# Substitutions in a minibinder against an Alphaproteobacteria toxin

Target, a toxin from Alphaproteobacteria: MKTAVLSPLAQSDLDDIWSHSVSEWGVRRTSNYVVAIRDAIAQLADTPLIAKDCGDIKPGHRKYGVGSHVVFFKVTPDGIDIVRILHQRMDAGRHLV

Starting minibinder: DKREKIVEFIIRMYSKFQKKIKARKDKDSKETKKLYKKEMKKMWKMLLNPEELEKELEEEEEQ

Structure prediction before any mutation:
Amino acid sequence: MKTAVLSPLAQSDLDDIWSHSVSEWGVRRTSNYVVAIRDAIAQLADTPLIAKDCGDIKPGHRKYGVGSHVVFFKVTPDGIDIVRILHQRMDAGRHLV
Amino acid sequence: DKREKIVEFIIRMYSKFQKKIKARKDKDSKETKKLYKKEMKKMWKMLLNPEELEKELEEEEEQ
């Protein structure tokens, strides 16, 4: 079984996504949105090569878009480590550090 | 549909913890923010753990 582990920063990213989206869309639409992110993460843990290599931004990292966000992660022996979940318009070079 | 069950579970879980937050008359807002982050962390970890999530969904159906 492959696992996905959230970094502390990725957990904060999800908290921010939740609070902003609940304020804008309400709980039901936001819940659907975060389930889509969860499903994408499960897919990445199982088949990480569907994601693009973004080693030019940070070595060993891959990126995968879901909705308006991009999931940045590293492959591990047991699955993946989620590094950040950033809005697609954010500068990844500034935020992946 | 399992996807819809997961969505409903999140809605119920969030509602329950919002009631906990509302019930607090905590003069230290830092403590309330810490509780919020702790509950959200628990929710995210559960969503990413298929075995734990499945167990929680089954327990709710039995009630």
């Amino acid at each position: 079984m492959k696992t996905a582990v959230l970094s502390p920063l990725a957990q904060s990213d999800l908290d921010d996504i939740w609070s902003h989206s609940v304020s804008e869309w309400g709980v039901r639409r936001t819940s659907n949105y975060v389930v889509a992110i969860r499903d994408a993460i499960a897919q990445l843990a199982d088949t990480p090569l569907i994601a693009k290599d973004c080693g030019d931004i940070k070595p060993g990292h891959r990126k995968y878009g879901v909705g308006s966000h991009v999931v940045f992660f590293k492959v591990t022996p047991d699955g993946i480590d989620i590094v950040r979940i950033l809005h697609q318009r954010m500068d990844a070079g500034r935020h992946l550090v | 549909d399992k996807r819809e069950k997961i969505v409903e579970f999140i809605i119920r879980m969030y509602s329950k913890f919002q009631k906990k937050i509302k019930a607090r008359k905590d003069k230290d807002s830092k403590e309330t923010k810490k509780l919020y982050k702790k509950e959200m962390k628990k929710m995210w970890k559960m969503l990413l753990n298929p075995e734990e999530l499945e167990k929680e969904l089954e327990e709710e159906e039995e009630q």

All structures and binding changes here came from computer predictions, and none was measured in the lab.

## I10->L

I10->L left computed binding about the same. In the binder's first helix, I10 lay against the target's W18 and S31. Leucine kept only S31, while binder L47 gained contact with target R38. Moving the side chain's branch point brought no net benefit, and the starting design remained the running best.

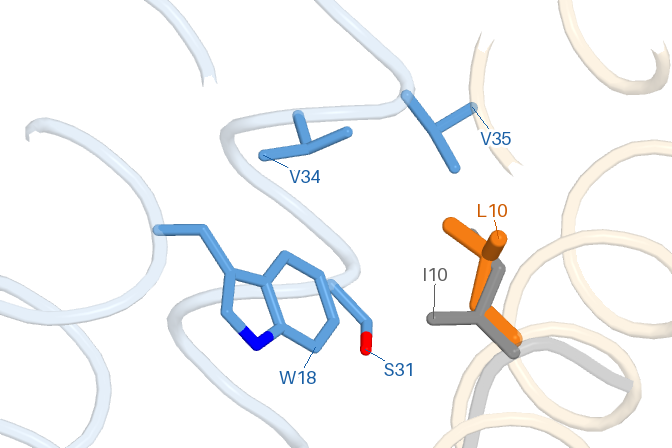
I10->L beside target W18, S31, V34 and V35, with the old side chain in gray, the new one in orange and target residues in blue. These views use one predicted model apiece and draw its polar contacts as dashes; the text goes by what most predictions agree on, which may be fewer bonds.

## Y36->F

With Y36->F, computed binding went up. The tyrosine, in the binder's second helix, had only grazed target W18 and S19, whereas phenylalanine settled against D15 and W18. Removing the hydroxyl may have let the ring sit closer without burying a polar group.

Binder M40 also reached target D15. Binder W44 gave up its W18 contact and its hydrogen bond to D15, and met the target's I37 and R38 instead. This design became the running best.

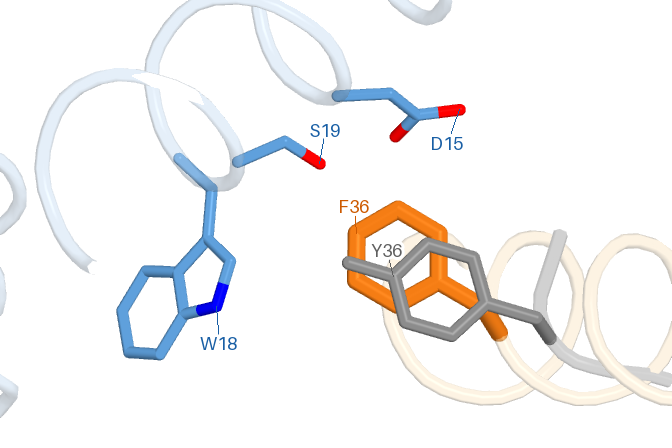
Y36->F with target D15, W18 and S19.

## I10->V

I10->V made no appreciable difference to predicted binding. Valine, branched like isoleucine but one carbon smaller, still touched target W18 and S31, so that carbon seemed dispensable. Small shifts nearby included a new hydrogen bond from binder R3 to target N32. The running best kept I10.

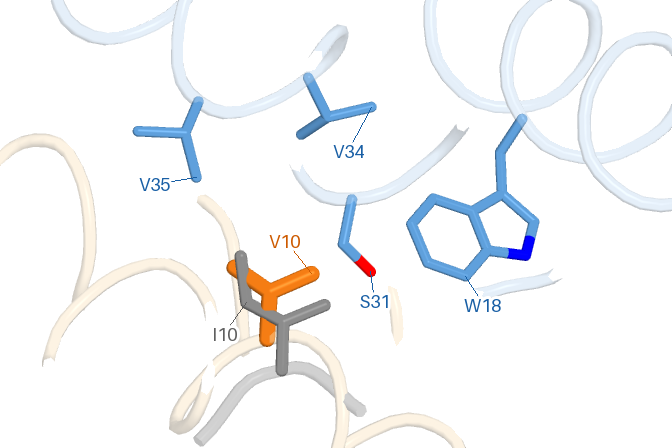
I10->V with target W18, S31, V34 and V35.

## I6->A + F17->H + E39->F

The design with I6->A + F17->H + E39->F scored above the running best and replaced it. Binder position 6 stayed marginal, near target V35, and position 17 had no stable target contact before or after. At position 39 in the second helix, a glutamate that made no lasting contact gave way to a phenylalanine resting on target W18.

Covering more of that large aromatic side chain is a plausible source of the gain, but the substitutions were not tested separately. Elsewhere, binder Y14, M40 and L47 gained contacts with target V22, L14 and R38, respectively.

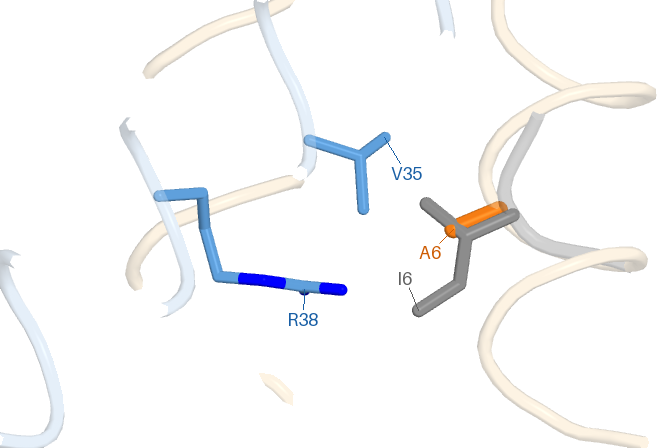
I6->A with target V35 and R38.

## V7->I

Computed binding held steady with V7->I. Both side chains lay along the target helix bearing S31, N32 and V35. The added carbon fitted but found no new partner, and V7 stayed.

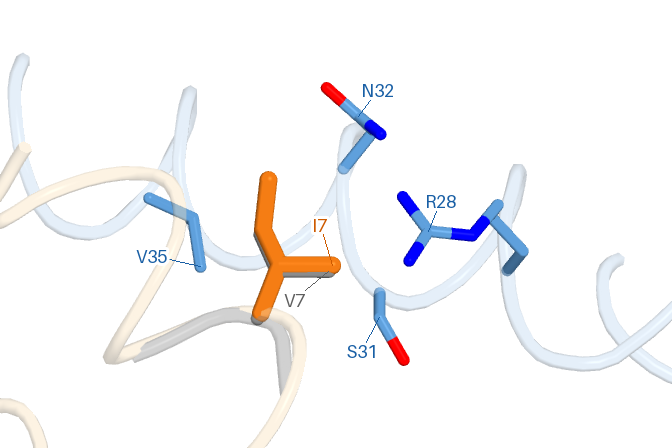
V7->I with target R28, S31, N32 and V35.

## L53->I

L53->I was predicted to weaken binding and was dropped. This third-helix position only brushed target R38 with either residue. Farther away, binder E4 lost its salt bridge to target R28, and binder A6 gained contact with V35. Isoleucine is less comfortable in helices than leucine and may have disturbed the binder's fold, but the local contacts did not explain the decline.

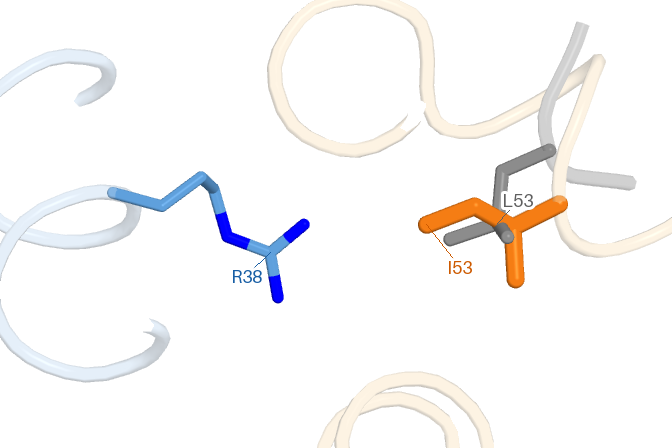
L53->I with target R38.

## F36->W

F36->W scored below the running best, so phenylalanine stayed. Tryptophan retained the contact with target W18 but not with D15. Binder M40 also lost target L14, and binder W44 lost target L6 and R38. The larger ring system may have pushed the second helix out of its close fit.

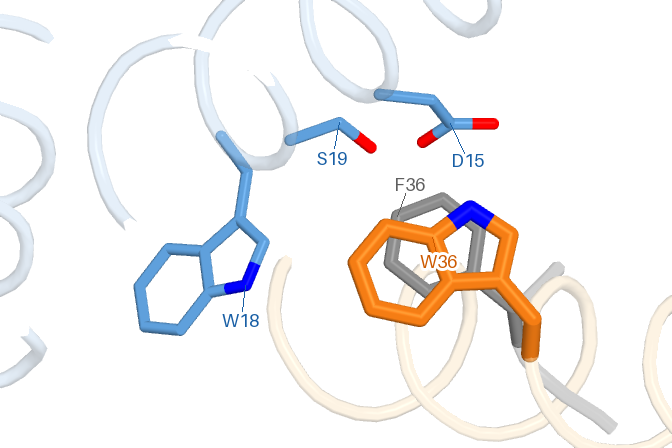
F36->W with target D15, W18 and S19.

## L53->A

Computed binding went down with L53->A, which was discarded. The faint contact with target R38 disappeared, and binder I11 lost target V27, while binder A6 gained V35. Since alanine suits helices well, helix preference alone could not account for both results at position 53. Leucine's particular shape more likely helped hold the binder's helices in place.

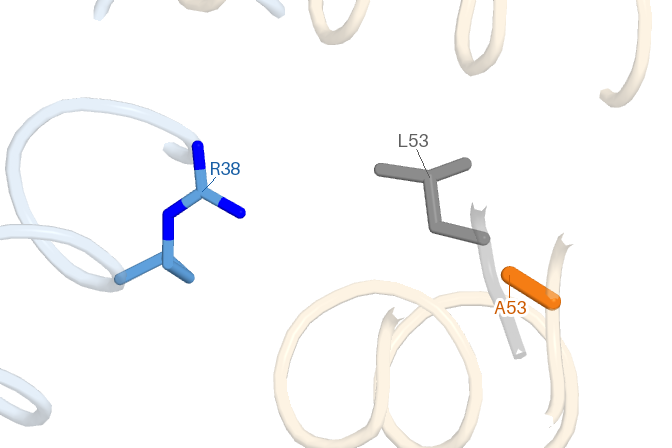
L53->A with target R38.

## V7->A + I11->V + E51->K

Together, V7->A + I11->V + E51->K were computed to be roughly neutral. The smaller binder residues reached less far: A7 lost target V35, and V11 kept V27 but lost R28. Position 51 lost its weak contact with target M1.

The salt bridges from binder E4 and E8 to target R28 also vanished, as did binder R3's hydrogen bond to the backbone of N32. These probably exposed polar contacts seemed to contribute little, although the substitutions could have offset one another. The running best was unchanged.

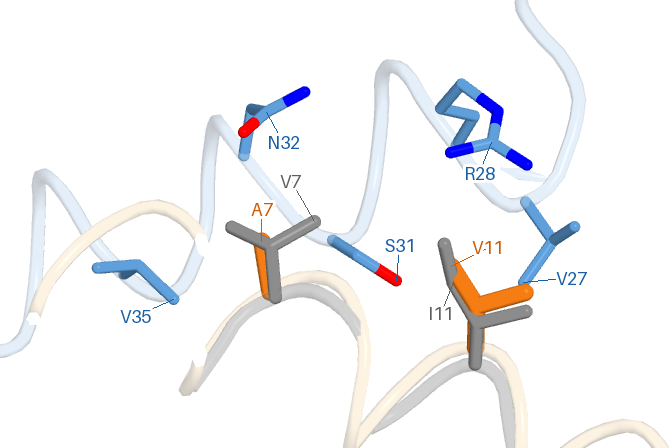
V7->A and I11->V with target V27, R28, S31, N32 and V35.

## Y14->I

Y14->I was predicted to diminish binding sharply and was rejected. The tyrosine in the binder's first helix had touched target W18, V22 and V27, and isoleucine missed V22. The contacts of binder E4 with target R28, I11 with V27, and F36 with D15 were lost too. A branched aliphatic side chain may have been a poor stand-in for a flat ring beside W18.

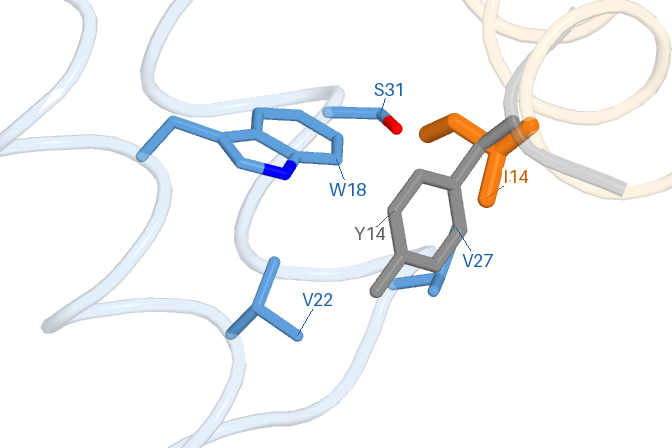
Y14->I with target W18, V22, V27 and S31.

## F36->L + K41->E + L48->Q

F36->L + K41->E + L48->Q was computed to be unfavorable, and none of these substitutions was kept. Leucine at binder position 36 only skimmed target D15, W18 and S19, and position 41 lost its slight contact with Q11. Binder L48 had sat against the target's hydrophobic L6 and I41, whereas the polar glutamine merely approached R38. Poorer nonpolar packing at positions 36 and 48 was a likely cause, though this design could not divide the blame.

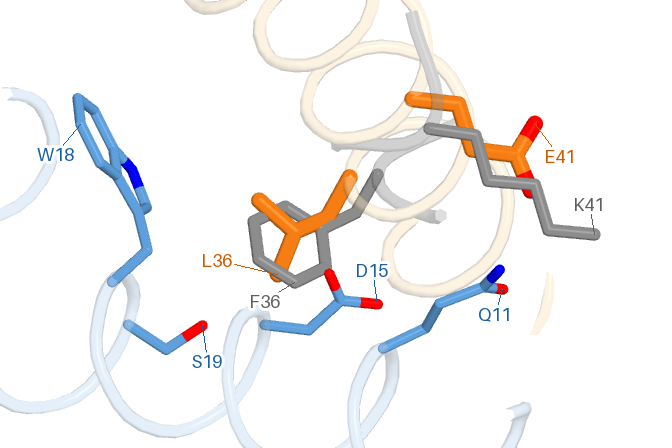
F36->L and K41->E with target Q11, D15, W18 and S19.

## Y14->H

Y14->H was predicted to strengthen binding and became the running best. Histidine touched target W18 and V27 but not V22, just as isoleucine had, so losing V22 could hardly explain the earlier drop. Tyrosine and histidine share a flat aromatic ring, which suggests that shape mattered here, with the smaller ring perhaps fitting more easily.

Binder K37 also formed a salt bridge with target D15, which may have helped. Meanwhile, binder I11 lost target V27 and binder M40 lost target L14.

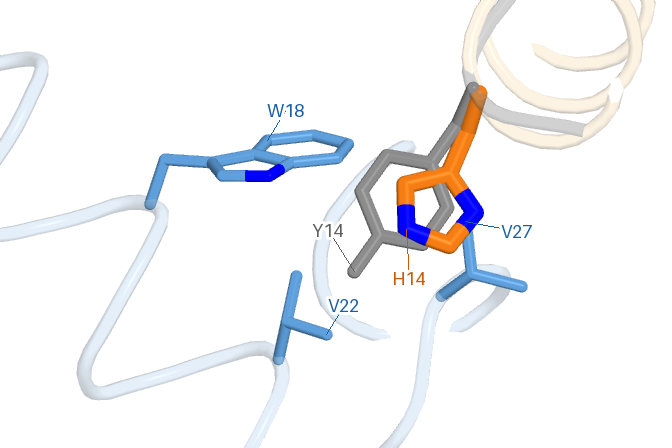
Y14->H with target W18, V22 and V27.

## M43->L

M43->L lowered computed binding, and methionine was retained. Both residues touched target W18 from the binder's second helix, and binder I11 even regained target V27, so the contacts offered no clear explanation. Methionine's flexible, unbranched chain may have followed the tryptophan's surface better.

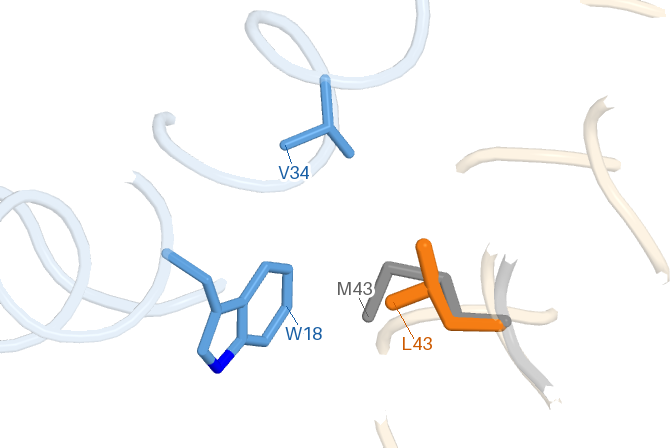
M43->L with target W18 and V34.

## W44->N

W44->N scored far below the running best and was discarded. The binder's tryptophan had spanned target L6, L14, V34, I37 and R38, a mostly hydrophobic patch formed by a strand and helices. The small, polar asparagine made only glancing contact with target L6, Q11, L14 and D15. It presumably left the patch unfilled, removing a major anchor. Binder R3 also lost a hydrogen bond to target N32.

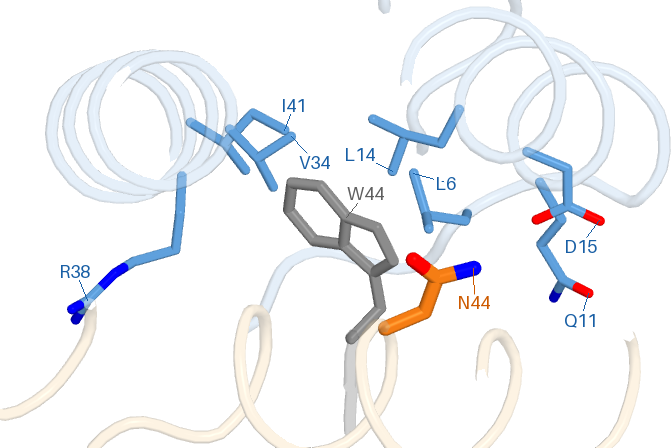
W44->N with target L6, Q11, L14, D15, V34, R38 and I41.

## V7->I

Tried on the running best that now contained H14, V7->I again had no clear effect on predicted binding. It touched the same target residues as valine, S31, N32 and V35, and was not carried forward.

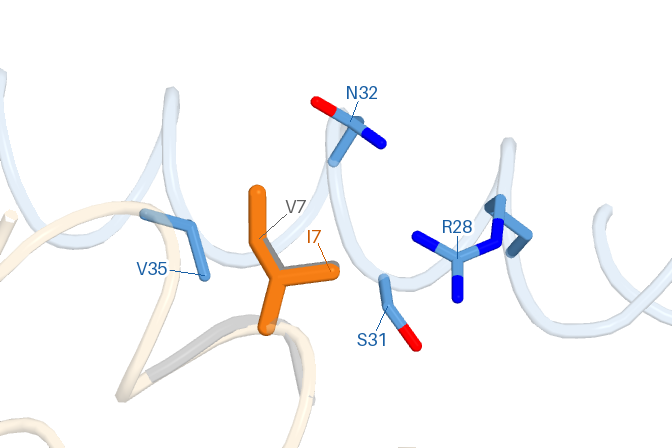
V7->I with target R28, S31, N32 and V35.

## F36->L

F36->L alone was predicted to weaken binding and was not kept. Leucine lost target D15 and only grazed W18 and S19. New contacts from binder M40 to target L14 and from M43 to V34 did not make up for it. With tyrosine, tryptophan and leucine all scoring below phenylalanine, the site appeared to prefer a nonpolar ring of just that size.

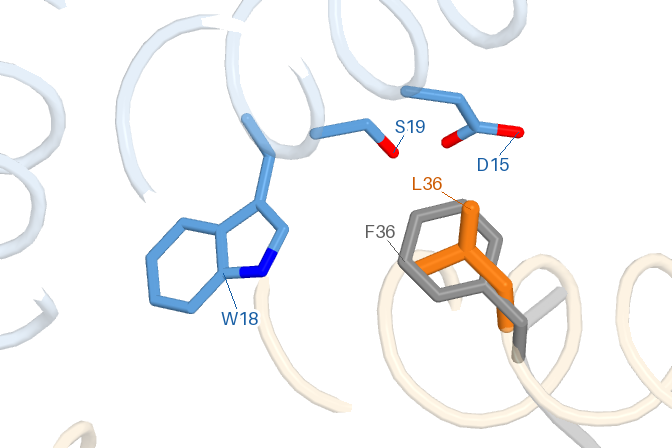
F36->L with target D15, W18 and S19.

## V7->P + L47->I + L48->N

Computed binding went down steeply with V7->P + L47->I + L48->N, and the design was rejected. Binder P7 still touched target S31, N32 and V35, but nearby binder R3 lost its hydrogen bonds to N32 and its contact with V35. Proline lacks the backbone NH that a helix needs and may have distorted this end of the binder.

Binder I47 kept leucine's packing and backbone hydrogen bond with target R38. Binder N48 left target L6 and I41 for R38, resembling the earlier glutamine. Either the proline or the loss of hydrophobic contact could have been costly, but no substitution here was isolated.

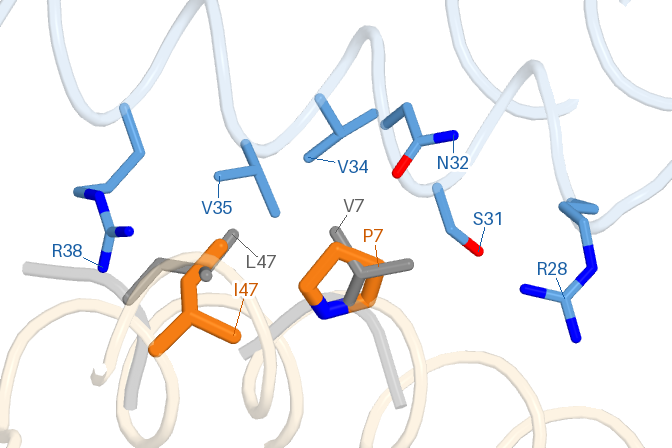
V7->P and L47->I with target R28, S31, N32, V34, V35 and R38.

## The resulting design

The best design overall carried I6->A + Y14->H + F17->H + Y36->F + E39->F. It scored far above the start, with a confidently predicted interface.

Final sequence: DKREKAVEFIIRMHSKHQKKIKARKDKDSKETKKLFKKFMKKMWKMLLNPEELEKELEEEEEQ

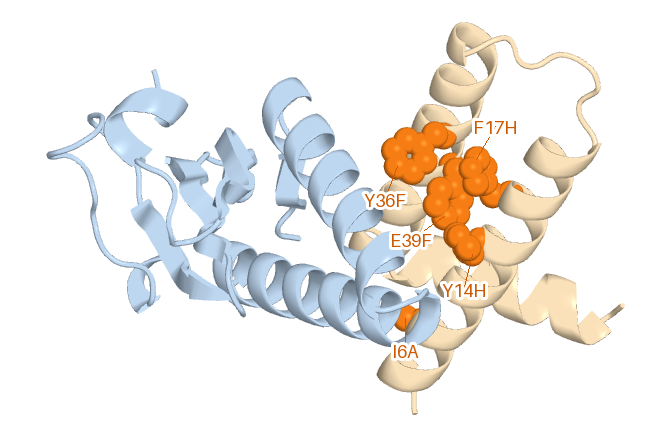
The final complex, with the target in pale blue, the binder in pale orange and side chains that differ from the start as orange spheres.

## What this target wants from a binder

The predictions favored surrounding target W18 with rings and nonpolar side chains, supplied by binder I10, H14, F36, F39, M40 and M43. Position 14 did best with histidine and much worse with isoleucine. Position 36 preferred phenylalanine, and position 43 preferred methionine to leucine. F39 arrived in a favorable combination, so its own contribution remained uncertain.

They also favored a large hydrophobic anchor, binder W44, in the patch formed by target L6, L14, V34, I37 and R38. Beside it, binder L48 covered target L6 and I41, and L47 held R38. Binder L53 was worth keeping despite hardly meeting the target.

Binder positions 7, 10 and 11 tolerated the modest aliphatic changes tried, and the salt bridges to target R28 looked expendable. The predictions argued against a small polar residue at binder position 44 and, less firmly because they were tested only in combinations, against polar residues at 48 or proline at 7.